Reshaping a nanobody against a Micromonospora flavin reductase

The target was a flavin reductase from Micromonospora, or possibly one domain of it. The site combined loops near its N-terminus with helices and a connecting loop farther along the chain.

Target sequence: MRRPHLPLRPLWICAACARPWPCGEARVDLVRRYADDPAGLAGHLAGLLREATTDLDWICPEPPDPATIRRRFLGWSERMRHG

Starting binder, a 126-residue nanobody: EVQLVESGGGLVQPGGSLRLSCAASGRITNINLTAWYRQAPGKGRELVAGINSRGTTRYADSVKGRFTISRDNAKNTLYLQMNSLRPEDTAVYYCVALFLYSGPSPSDGFSFDHYWGQGTLVTVSS

Each mutant was made from the template, meaning the best design up to that point, and compared with it. All structures and changes in binding were predicted, not measured. Residues are numbered sequentially along each chain, not by an antibody scheme, and substitutions always refer to the binder.

1. Computationally, the binder carrying N52D and F110S bound far less favorably than the template. In CDR2, N52 had rested against target W58 and hydrogen-bonded to its backbone, while F110 in CDR3 had covered target P64. The mutant could not be placed reliably. Losing a hydrogen-bond donor or an aromatic ring could each have hurt, and neither substitution was kept.

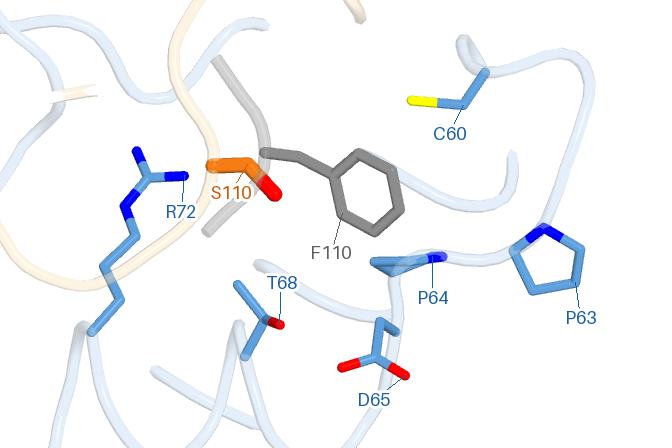
F110S, with the old side chain in gray, the new one in orange and target residues, including P64 and T68, in blue. Throughout, dashed lines are the polar contacts of just the one model drawn; only those that persist from model to model count as bonds in the text.

2. With R54K and D108V, predicted binding was enhanced, and this mutant became the template. In CDR2, K54 gave up the arginine's hydrogen bonds to the backbone of target D57, W58 and C60. In CDR3, D108 had only grazed the target, whereas V108 lay against target P20 and made a backbone hydrogen bond to target R72. The valine seemed the likelier source of the gain, though it was not tested alone.

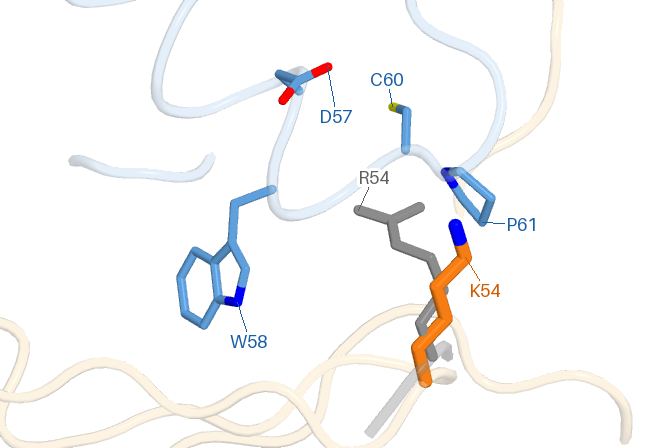
R54K beside target D57, W58, C60 and P61.

3. L33V, S53E, K54D and V108A sent predicted binding sharply downward. L33 in CDR1 had contacted target W58 and I59, V108 had met target P20, and S53 and K54 had brushed target P61. No dependable binding geometry emerged. Shortening two hydrophobic side chains or placing two acids side by side might have been responsible, and the template stayed.

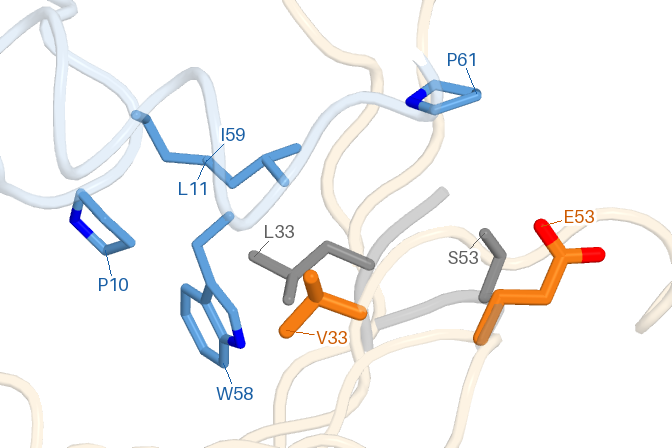
L33V and S53E with target P10, L11, W58, I59 and P61.

4. In the model, the binder carrying R58P and G109Y compared very unfavorably with the template. R58 in CDR2 had formed a salt bridge with target D55 and leaned on target W58, while G109 in CDR3 had scarcely reached target T68. The mutant's placement was uncertain. Proline may have distorted the strand, or tyrosine may have crowded the interface. Both were discarded.

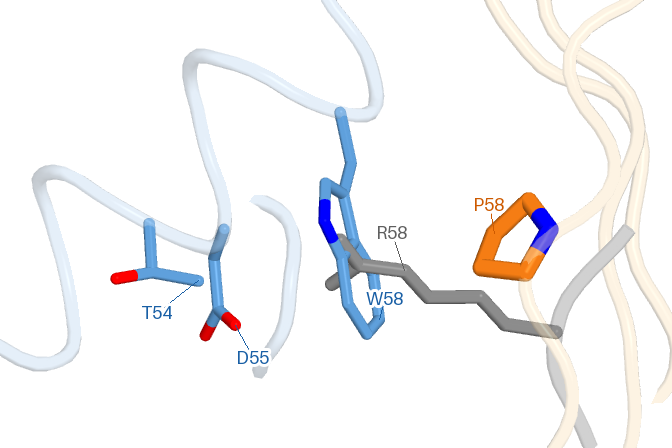
R58P near target T54, D55 and W58.

5. With R58D alone, predicted binding was diminished. The aspartate still touched target W58, but the salt bridge to target D55 was gone. Putting a negative charge near that acidic residue probably added to the cost, and the template kept R58.

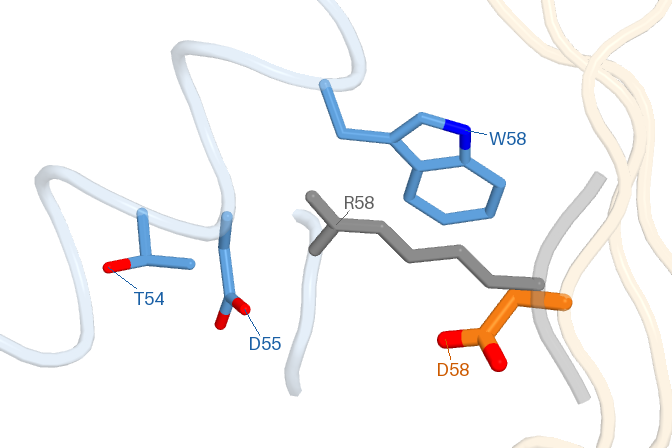
R58D near target T54, D55 and W58.

6. For R58N and F110T, the computed direction of binding was downward. N58 retained contact with target W58 without the salt bridge. F110 had nestled among target L56, P64 and I69, and T110 traded that packing for a backbone hydrogen bond to target R72. A small polar residue was probably a poor match for this hydrophobic patch, although either substitution could have caused the decline. Neither was retained.

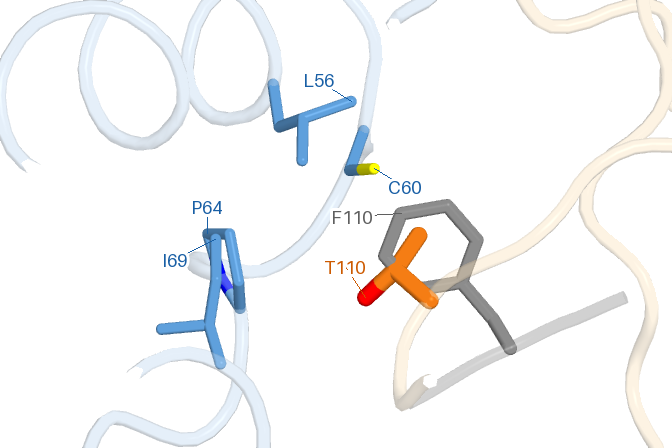
F110T with target L56, C60, P64 and I69.

7. Computationally, the binder carrying G50N and F110K bound comparably to the template, but in a shifted pose. N50 in CDR2 reached target P10, W58 and I59, where glycine had only skimmed W58. K110 left the hydrophobic patch for a salt bridge with target E62 and a backbone hydrogen bond with target D65. Binder N32, T34 and R45 gained contacts, while L33 and Y37 lost some. The changes apparently balanced, and the template stood.

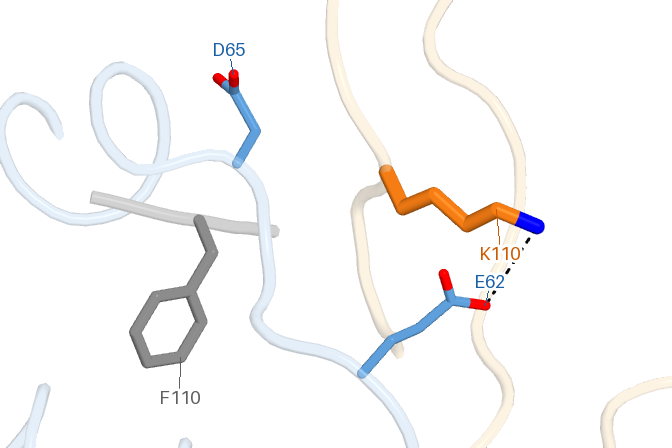
F110K near target E62 and D65, with the old binder laid onto the new pose.

8. G109P enhanced predicted binding and entered the template. Where glycine had made only glancing contact, proline sat against target T68 and formed a backbone hydrogen bond to target R72. Its neighbors also gained packing, V108 with target R72 and F110 with target T68. Proline restricts the backbone, so it may have held CDR3 in a suitable shape as well as adding surface.

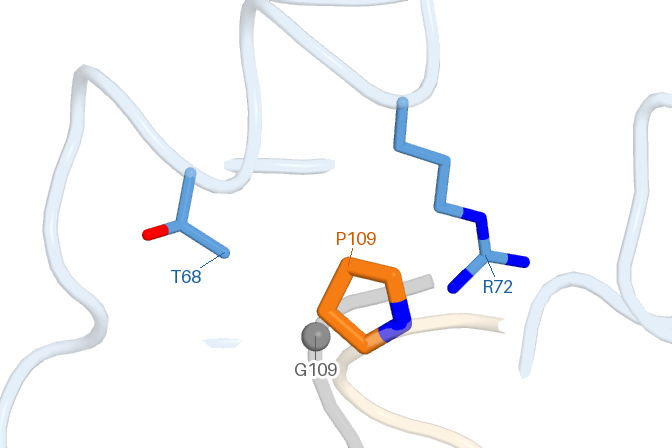
G109P beside target T68 and R72.

9. L98A moved predicted binding upward and was carried forward. This CDR3 position touched target L11 both before and after. Binder L33 gained contact with target P10 and L11, and binder L100 moved from target C60 to P61, although P109 lost its hydrogen bond and F110 its contact with target T68. The smaller side chain may have let the target's N-terminal loop settle closer to CDR1.

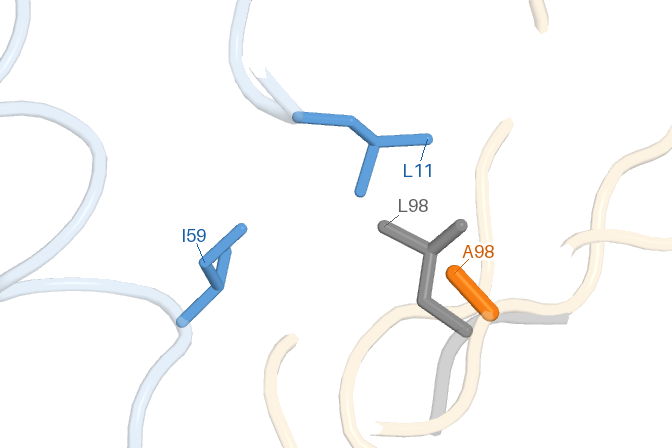
L98A with target L11 and I59.

10. The binder carrying K54R was computed to bind about as well as the template. K54 had by now acquired a hydrogen bond to the backbone of target P61, and arginine reached the backbone of target W58 and C60 as well. The extra bonds brought no clear benefit, suggesting that either long, basic side chain served here. The template was unchanged.

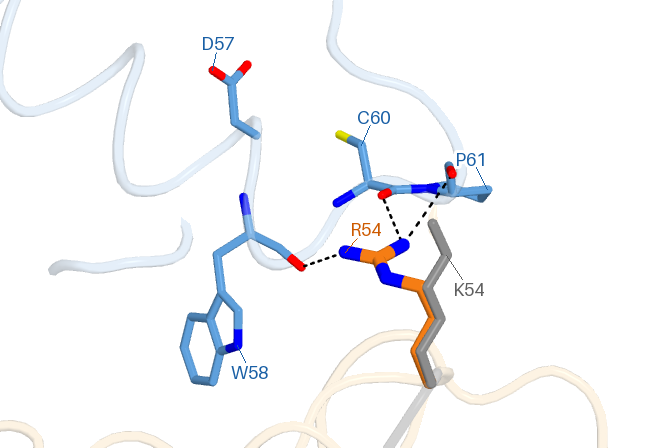
K54R beside target D57, W58, C60 and P61.

11. With K54R, S107D, S111T and H114P together, modelled binding was enhanced, and all four joined the template. R54 made the same backbone bonds as in the previous mutant. In CDR3, D107 formed salt bridges with target R71 and R79, where serine had hardly engaged. T111 loosened the contact with target P20, while P114 added target L11 to the histidine's contact with I13. Binder N32 also gained a hydrogen bond to the backbone of target I59. Since K54R alone had been neutral, the gain probably involved the CDR3 substitutions, whose effects were not separated.

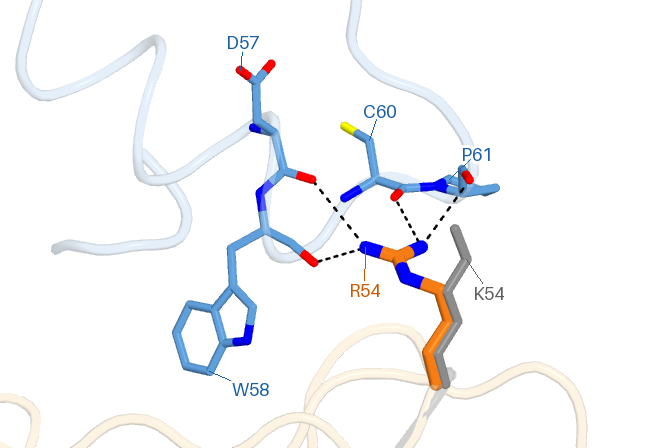
K54R in this mutant, with target D57, W58, C60 and P61.

12. T56I left predicted binding level and was not adopted. Both residues at this CDR2 position lay against target W58 and made a backbone hydrogen bond to it. Both are branched next to the backbone, so the threonine's hydroxyl appeared dispensable.

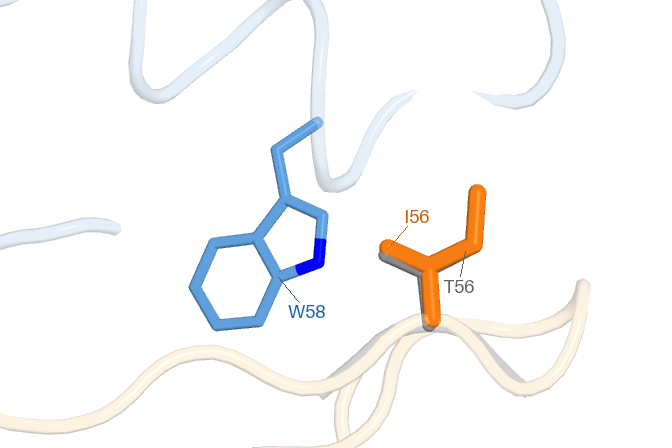
T56I next to target W58.

13. In the calculations, the binder carrying V108E bound comparably to the template. Glutamate kept the valine's contacts with target P20 and R72 and added a salt bridge to target R27. The cost of stripping water from the charge and ordering a longer side chain may have offset that pairing. V108 stayed.

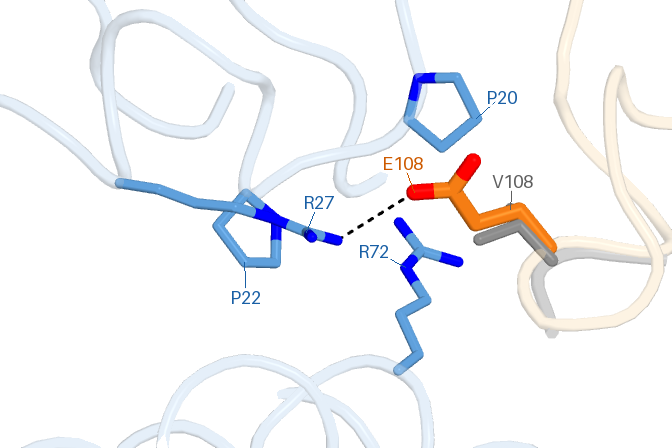
V108E among target P20, P22, R27 and R72.

14. With S105D, predicted binding was preserved. Neither residue at this CDR3 position made lasting contact with the target, so the new charge apparently had no partner. Elsewhere, binder F112 gained contact with target L56 and binder P104 lost it with target P20. The substitution was not kept.

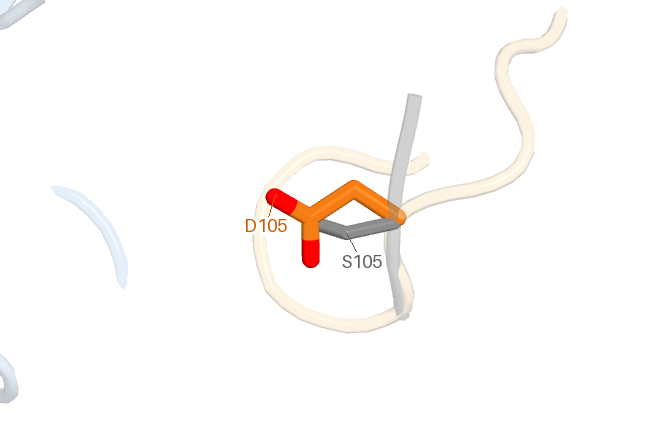
S105D, with no target residue close enough to be drawn.

15. For S102P, computed binding moved neither clearly up nor down, and the template remained. This CDR3 position had no persistent target contact in either form. Binder F112 picked up target L56, while L33 lost target L11, R54 its bond to target P61, and D107 its salt bridge to target R79. The contacts did not explain why those losses cost so little.

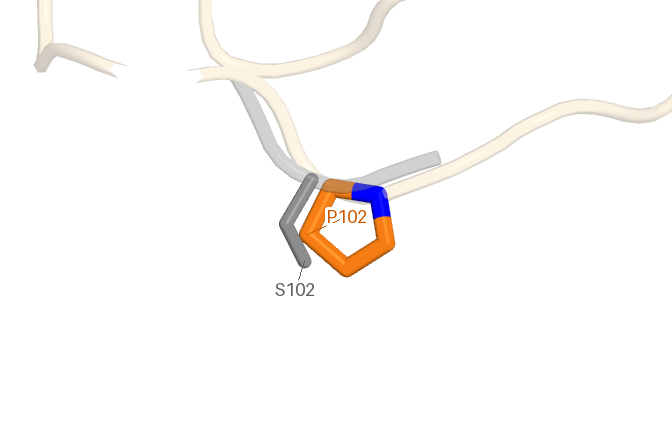
S102P, with no target residue near enough to be shown.

16. Computationally, the binder carrying L33W, F110Y, T111I and P114Y bound less favorably than the template and was set aside. W33 kept the leucine's partners, I111 pressed against target I13 and P20, and Y114 added target L8. However, Y110 lost target L56, P64 and I69, touching C60 and P61 only. Binder L47, R54 and D107 also lost interactions with target P10, P61 and R79, respectively. The added bulk may have disturbed the fit, but no single substitution could be blamed.

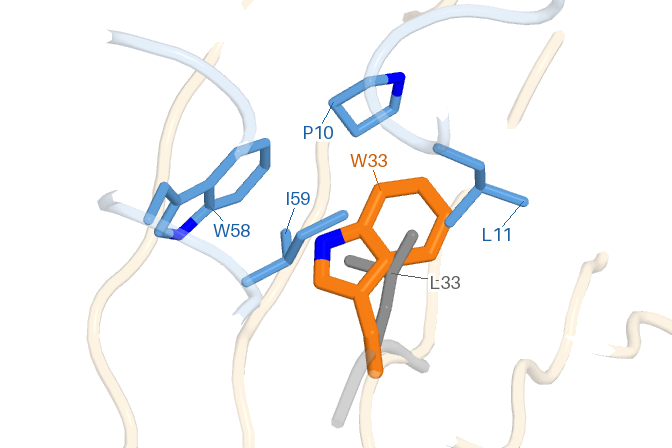
L33W with target P10, L11, W58 and I59.

The best design overall was mutant 11, predicted to bind far better than the starting nanobody and modelled with a confident interface. It carried L98A, S107D, D108V, G109P, S111T and H114P, with position 54 back at its original arginine.

Final sequence: EVQLVESGGGLVQPGGSLRLSCAASGRITNINLTAWYRQAPGKGRELVAGINSRGTTRYADSVKGRFTISRDNAKNTLYLQMNSLRPEDTAVYYCVAAFLYSGPSPDVPFTFDPYWGQGTLVTVSS

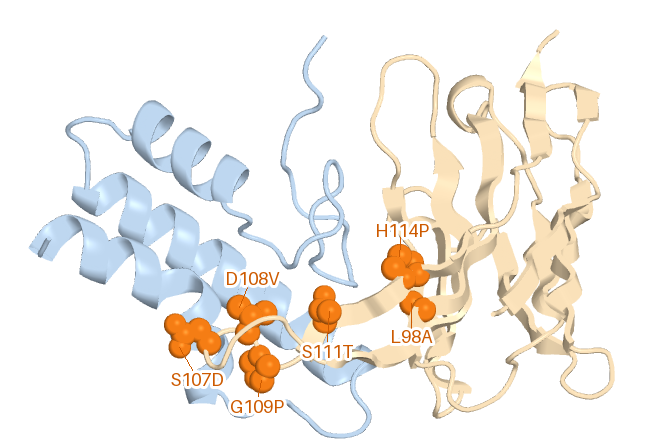
The final complex, with the target in pale blue, the binder in pale orange and side chains that differ from the start as orange spheres.

The predictions favored a binder that surrounded target W58 and I59. Binder L33, L47, N52, T56, R58 and F112 supplied the packing, while N32, N52 and R54 hydrogen-bonded to the target backbone there. Position 54 accepted lysine or arginine, and position 56 threonine or isoleucine. Arginine was preferred at 58, although its salt bridge was absent from the final model.

Against the target's N-terminal loop, from L8 to I13, the favored design placed a largely hydrophobic surface: L33, framework Y37, L47 and W116, P114, and a small alanine at 98. Elsewhere in CDR3, it had proline at 109 against target T68 and phenylalanine at 110 among target L56, C60, P64 and I69. Aspartate at 107 faced target R71 and R79, and valine or glutamate served at 108.

The predictions argued against an acid at 58 and, less directly because the substitutions came in groups, against proline there, added acids at 52 to 54, or several bulkier residues at once. Mutants that replaced F110 fell behind, except for one that shifted its pose. An extra hydrogen bond or salt bridge did not by itself guarantee better predicted binding.